Nanobody design review: a TusA family sulfurtransferase

The target is a sulfurtransferase TusA family protein from the Terrabacteria group, possibly a single domain of it: MTGMTGSPPRILDLRGVGCPLNYVKCRVALDRAAPGERIEMWLDHGEPEENVPRSCEEDGIPVLLVEDSAQGYVRVVVERSEGS

The starting binder is a nanobody, numbered sequentially along its chain, as is the target: QVQLVESGGGSVQAGGSLRLSCAASGKGFHPINMGWFRQAPGKEREGVAALRTLTGKTYYADSVKGRFTVSLDNAKNTVYLQMNSLKPEDTALYYCAATNSGRYPTIDPGEYDYWGQGTQVTVSA

Here is the predicted structure of the unmutated complex.
Amino acid sequence: MTGMTGSPPRILDLRGVGCPLNYVKCRVALDRAAPGERIEMWLDHGEPEENVPRSCEEDGIPVLLVEDSAQGYVRVVVERSEGS
Amino acid sequence: QVQLVESGGGSVQAGGSLRLSCAASGKGFHPINMGWFRQAPGKEREGVAALRTLTGKTYYADSVKGRFTVSLDNAKNTVYLQMNSLKPEDTALYYCAATNSGRYPTIDPGEYDYWGQGTQVTVSA
């Protein structure tokens, strides 16, 4: 993984957090992140897995990965944009 | 586990139309980019059209702009390719592809993890 975009994504565990609070926590974490920094969210199935990635993209936050984990949560990786 | 199944291929005369479908199935599959590719005998596989599932944004190869339209039925995880004004040079095996990663709709085949087996499109002069 030489030459990749830096450190592994920071984990934001949002299991058990419903909408819209999960998205609020996502946005707070991104506001505190450096430009280009990635955050990996752990989301419950159902409304969180559908709504959080869509809300990110609607707000111009790139969603880089959406993937089920073997542990039963959904991994979603997003990035703090440098700008649009 | 993840399957992409193309359908709708066939033979048509130049100027005609065809609509391809690609149904995605498999538990836990979250495609965020889906695309269409094609390969004619003796040629490299080339990208045709792509769609970002979260936004509906699309990207087309120059050779098909204005003639082909990609669209998505989110409820069914099914992507379509409407092909109008077909030309003999559109003759190829057409593949559907998908990935659960990436930033933009892309017609770069290296960005796609899942591939269908293809459906033949033949356009006669």

All structures and changes in binding described here are computer predictions, and none was measured in the lab.

The bottom line on S101G is poorer predicted binding than the starting design, which remains the reference. Serine and glycine at this CDR3 position both just graze target L64 and L65, and binder H30 gains a hydrogen bond to target E49. The contacts do not explain the decline, though glycine may make the loop too flexible.

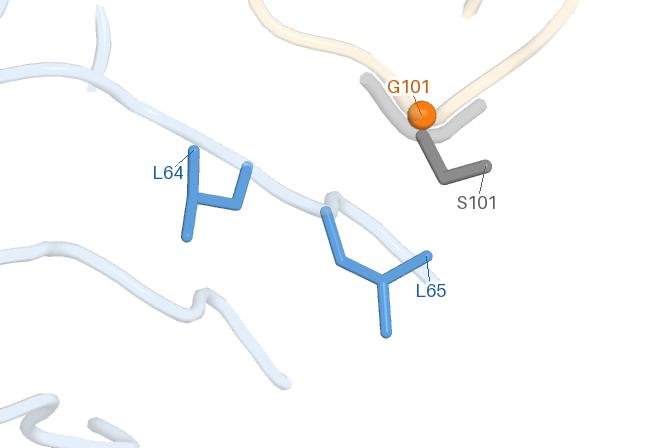
S101G beside target L64 and L65, with the old side chain gray, the new one orange and target residues blue. The close-ups each come from a single predicted structure, whose polar contacts are dashed; a bond that most other predictions lack is treated as absent in the text.

Against the target, the L54K and S101F mutant is predicted to perform far worse than the reference, and it cannot be placed reliably. In the reference, L54 in CDR2 rests against target E57 and V63. Lysine may suit the nonpolar valine poorly, or phenylalanine may crowd CDR3, but the two effects cannot be separated.

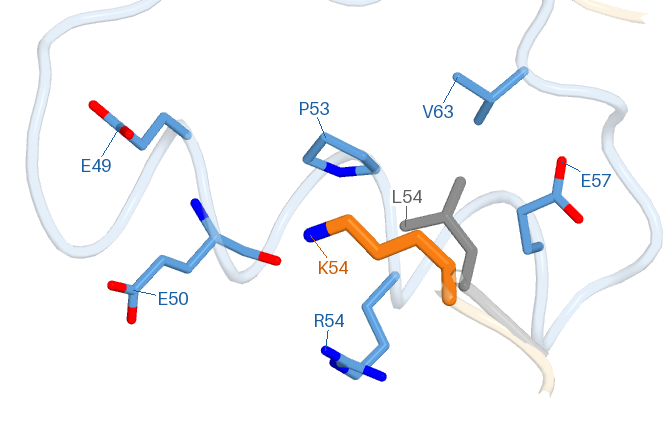
L54K laid onto the reference pose, near target P53, R54, E57 and V63.

The I32L and S101Q mutant shows better predicted binding and becomes the reference. In CDR1, I32 lies against target V66 alone, whereas leucine also reaches V63 and L65. Q101, like the serine, only brushes target L64 and L65. Fuller coverage of the hydrophobic patch is a plausible reason for the gain, although neither mutation is tested alone.

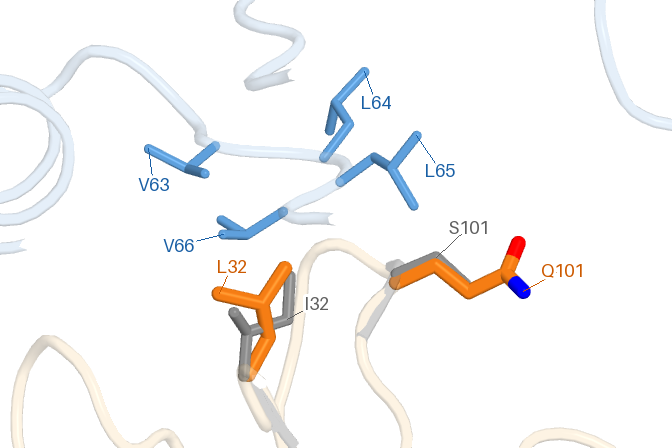
I32L and S101Q with target V63, L64, L65 and V66.

Next come L32F and L54D. Predicted affinity falls sharply, and the binder's position becomes uncertain. Both leucines help cover target V63, with L54 also meeting P53 and E57 in this reference. Phenylalanine may be too bulky for the patch, and aspartate would bring a negative charge close to target E57. Either could be responsible.

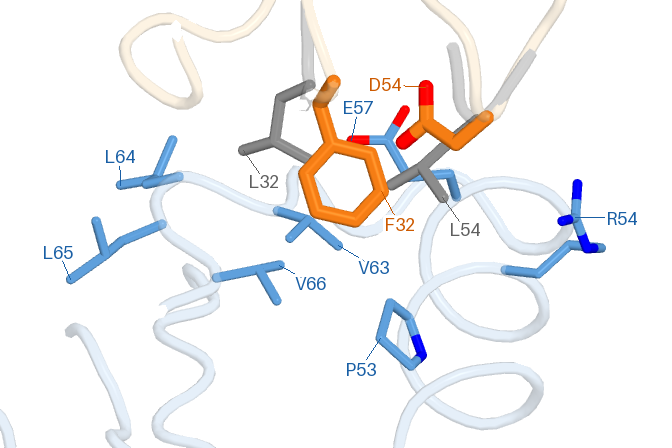
L32F and L54D laid onto the reference pose, near target P53, E57, V63, L65 and V66.

A single mutation is made in CDR2, T55I, and the predicted outcome for binding is essentially no change. Threonine sits against target E57, and isoleucine extends to E58 as well. A larger nonpolar side chain probably has little to gain from these acidic helix residues. The reference keeps T55.

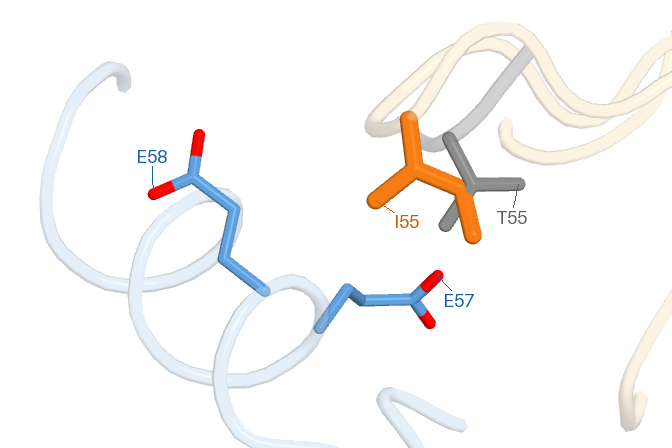
T55I beside target E57 and E58.

Carrying L54N and N100I, the binder is expected to bind far worse than the reference, and no dependable binding mode emerges. Asparagine at 54 offers a polar group where leucine covered target P53 and V63. In CDR3, N100 had hydrogen bonds to the backbone of target V66, and isoleucine has no polar side chain to contribute. Both mutations are suspects.

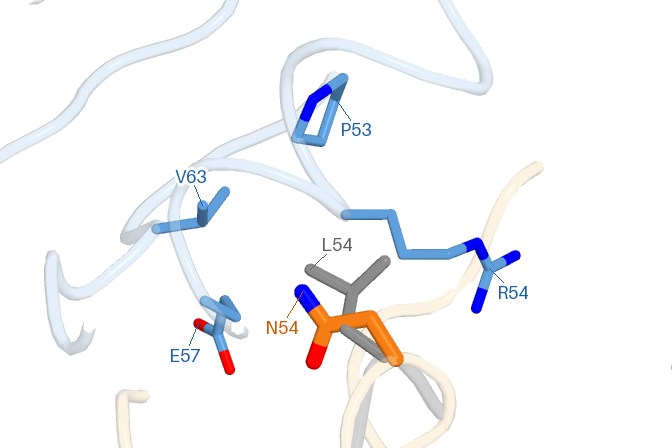
L54N laid onto the reference pose, near target P53, R54, E57 and V63.

For L32I with N100I, the bottom line is much poorer predicted binding. Isoleucine at 32 again meets only target V66, giving up V63 and L65. I100 lies against target L65 and E67 and keeps the backbone-to-backbone hydrogen bond with V66, but loses the additional bond that asparagine made. The new nonpolar contacts apparently cannot make up for the combined losses.

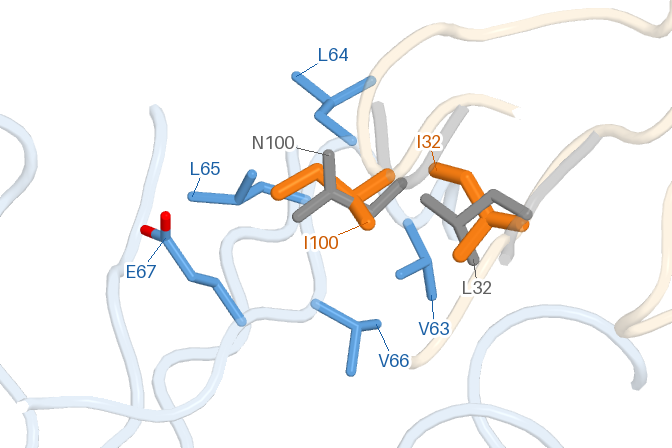
L32I and N100I with target V63, L65, V66 and E67.

The R103Y mutant performs far worse than the reference in the prediction. R103 in CDR3 leans on target L64 and forms a salt bridge with E79, despite the nearby positive charge of target R38. Tyrosine gives up both L64 and E79 and settles against target E57 and P62. This suggests that arginine's reach and charge outweigh any repulsion from R38.

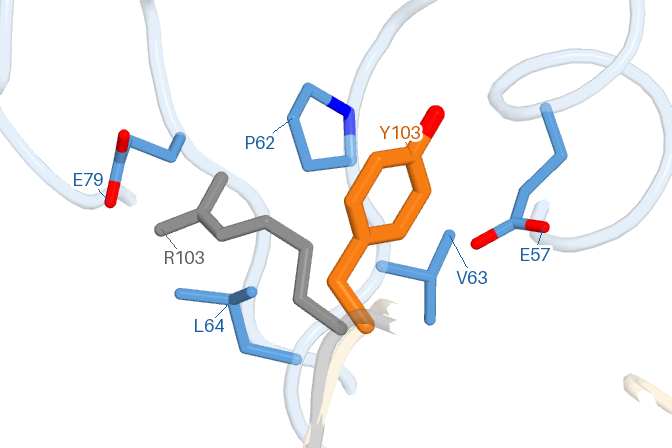
R103Y with target E57, P62, L64 and E79.

The G28E mutant shows poorer predicted binding. Glycine at this CDR1 position hardly reaches target D68, while glutamate presses against it, bringing two negative charges together. Binder H30 picks up a contact with target E49, but repulsion at D68 probably dominates.

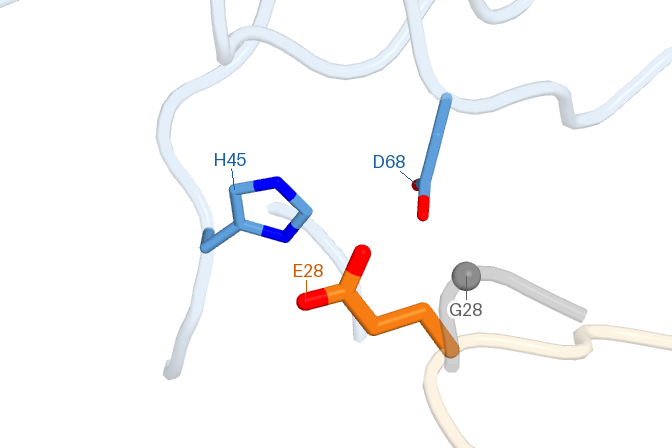
G28E near target H45 and D68.

L32R is then paired with T55I. Predicted affinity is much worse, and the complex cannot be modelled with confidence. Since T55I alone makes little difference, suspicion falls on the arginine, which would put a charge where leucine covered the hydrophobic target residues V63, L65 and V66.

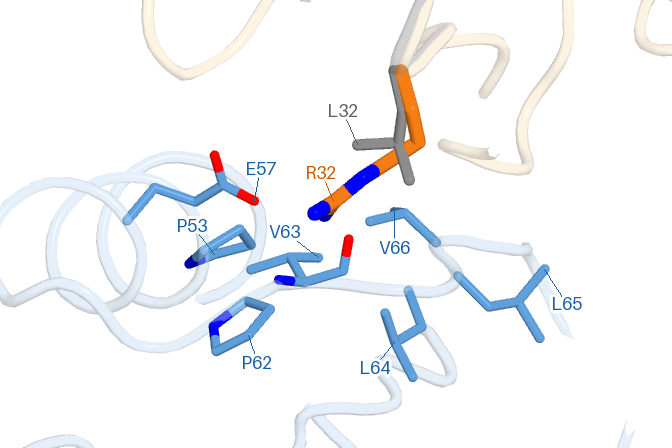
L32R laid onto the reference pose, near target V63, L65 and V66.

The next mutation is G28R, and the predicted outcome is an improvement, making this mutant the reference. Where glycine only skimmed target D68, arginine forms salt bridges with D68 and E49 and a hydrogen bond to H45. Together with the decline for glutamate, this points to an acidic site that rewards a long, positively charged side chain.

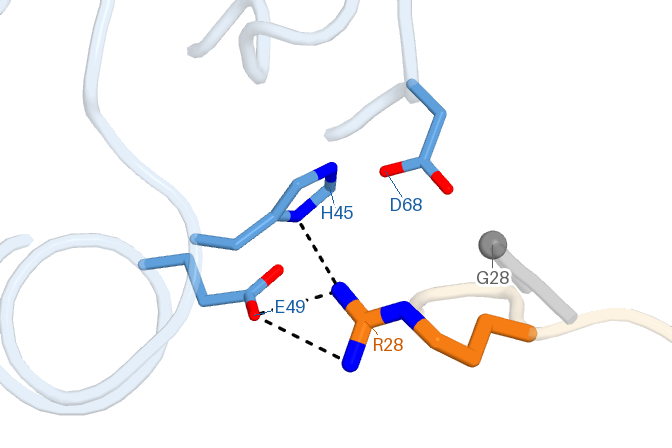
G28R with target H45, E49 and D68.

Carrying R28G and R103E, the binder is predicted to bind far worse than the reference. Returning to glycine removes the bonds to target H45, E49 and D68. E103 lies against target P62 and L64 but faces E79 with a like charge instead of a salt bridge. The drop probably reflects lost charge pairing at both sites.

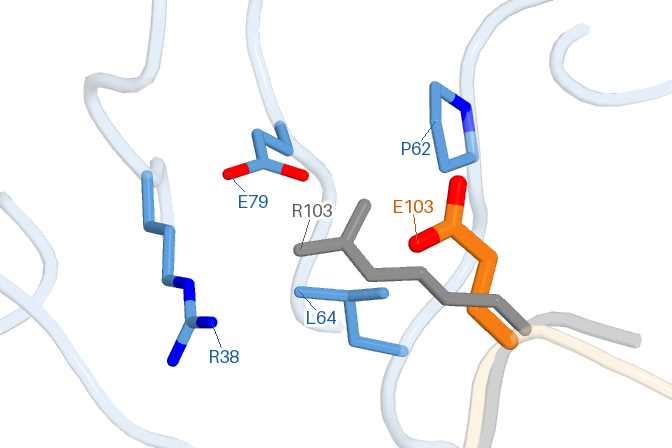
R103E with target R38, P62, L64 and E79.

The bottom line on T55I, now tried alongside R28, is that predicted binding stays about the same. Isoleucine rests on target E57 just as threonine does, so the swap adds no new partner. The reference is unchanged.

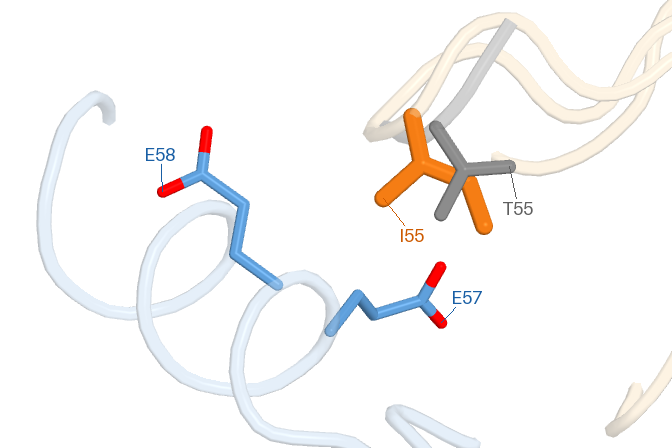
T55I near target E57 and E58.

Against the target, the N100R mutant is expected to perform far worse than the reference. The hydrogen bonds to target V66 disappear, including the one between backbones, and arginine makes only glancing contact with target L64 through E67. The compact asparagine seems to let CDR3 sit against the target's strand in a way that the long arginine does not.

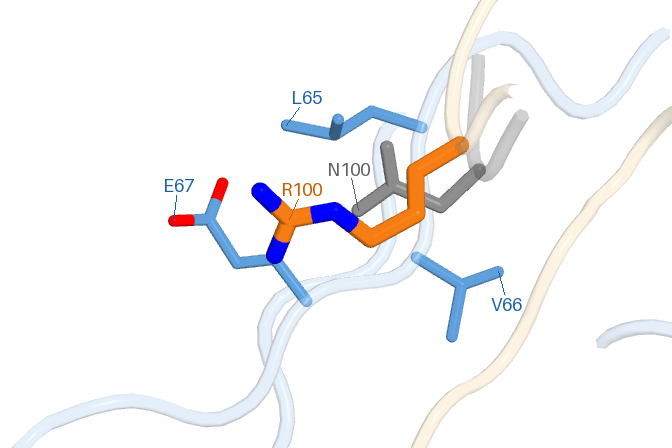
N100R beside target L65, V66 and E67.

The T55I and P105V mutant shows better predicted binding and becomes the reference. I55 keeps threonine's contact with target E57 and adds E58, while neither proline nor valine at 105 in CDR3 touches the target consistently. Because T55I alone is neutral, the gain may come from P105V or from the pair, perhaps through a change in loop shape. The contacts do not settle it.

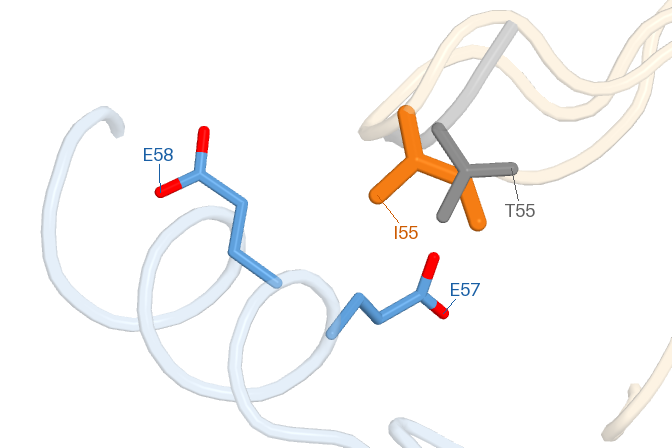
T55I with target E57 and E58.

R28K is tried together with L54Q, and predicted affinity worsens greatly. Lysine keeps the positive charge but loses the salt bridges to target E49 and D68 and the hydrogen bond to H45, suggesting that arginine's broad guanidinium group matters. Glutamine stays against target P53, R54 and E57 but lets go of V63. Either loss could contribute, and the reference stands.

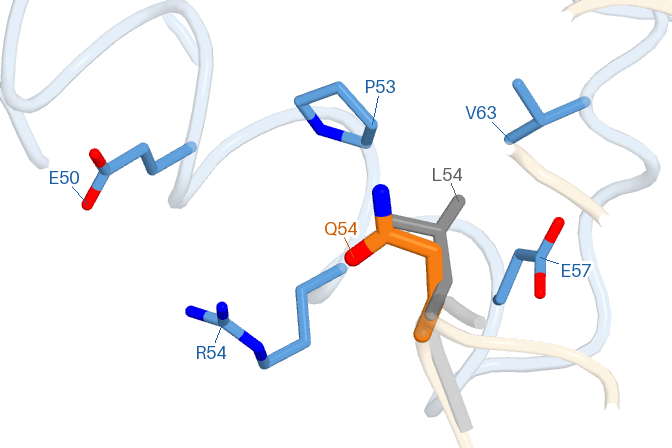
L54Q with target P53, R54, E57 and V63.

The best design carries G28R, I32L, T55I, S101Q and P105V. Its interface is modelled with confidence, and its predicted binding is far better than that of the start.

Its sequence is: QVQLVESGGGSVQAGGSLRLSCAASGKRFHPLNMGWFRQAPGKEREGVAALRTLIGKTYYADSVKGRFTVSLDNAKNTVYLQMNSLKPEDTALYYCAATNQGRYVTIDPGEYDYWGQGTQVTVSA

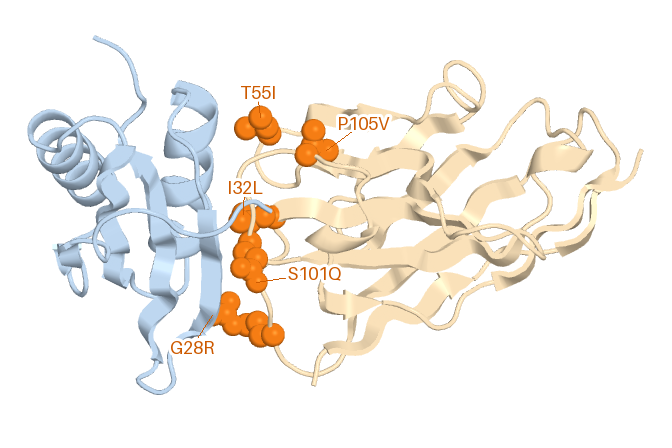
The final complex, with the target pale blue, the binder pale orange and side chains that differ from the start as orange spheres.

On this target, the predictions favor a hydrophobic center flanked by charge pairs. Leucine at binder position 32 covers target V63, L65 and V66, and leucine at 54 bridges V63 and the helix at P53, R54 and E57. Every mutant that replaces either leucine fares much worse, although each also carries a second mutation. Binder N100 and G102 hydrogen-bond to the target's strand backbone at V66 and L64, and the compact, polar asparagine is preferred to arginine and probably to isoleucine.

Around that center, the predictions favor arginines facing the target's acids: R28 for E49 and D68, and R103 for E79. Binder R52 pairs with target E57 and bonds to the backbone of V63, while binder H30 lies on target V66 and E67 and bonds to D68, though neither position is varied. Position 55 accepts threonine or isoleucine, and Q101 and V105 are retained without evidence of their separate effects. The predictions argue against acidic residues at 28 or 103, tyrosine at 103 and glycine at 101 and, less firmly, against lysine at 28, charged or bulky residues at 32, and polar or charged residues at 54.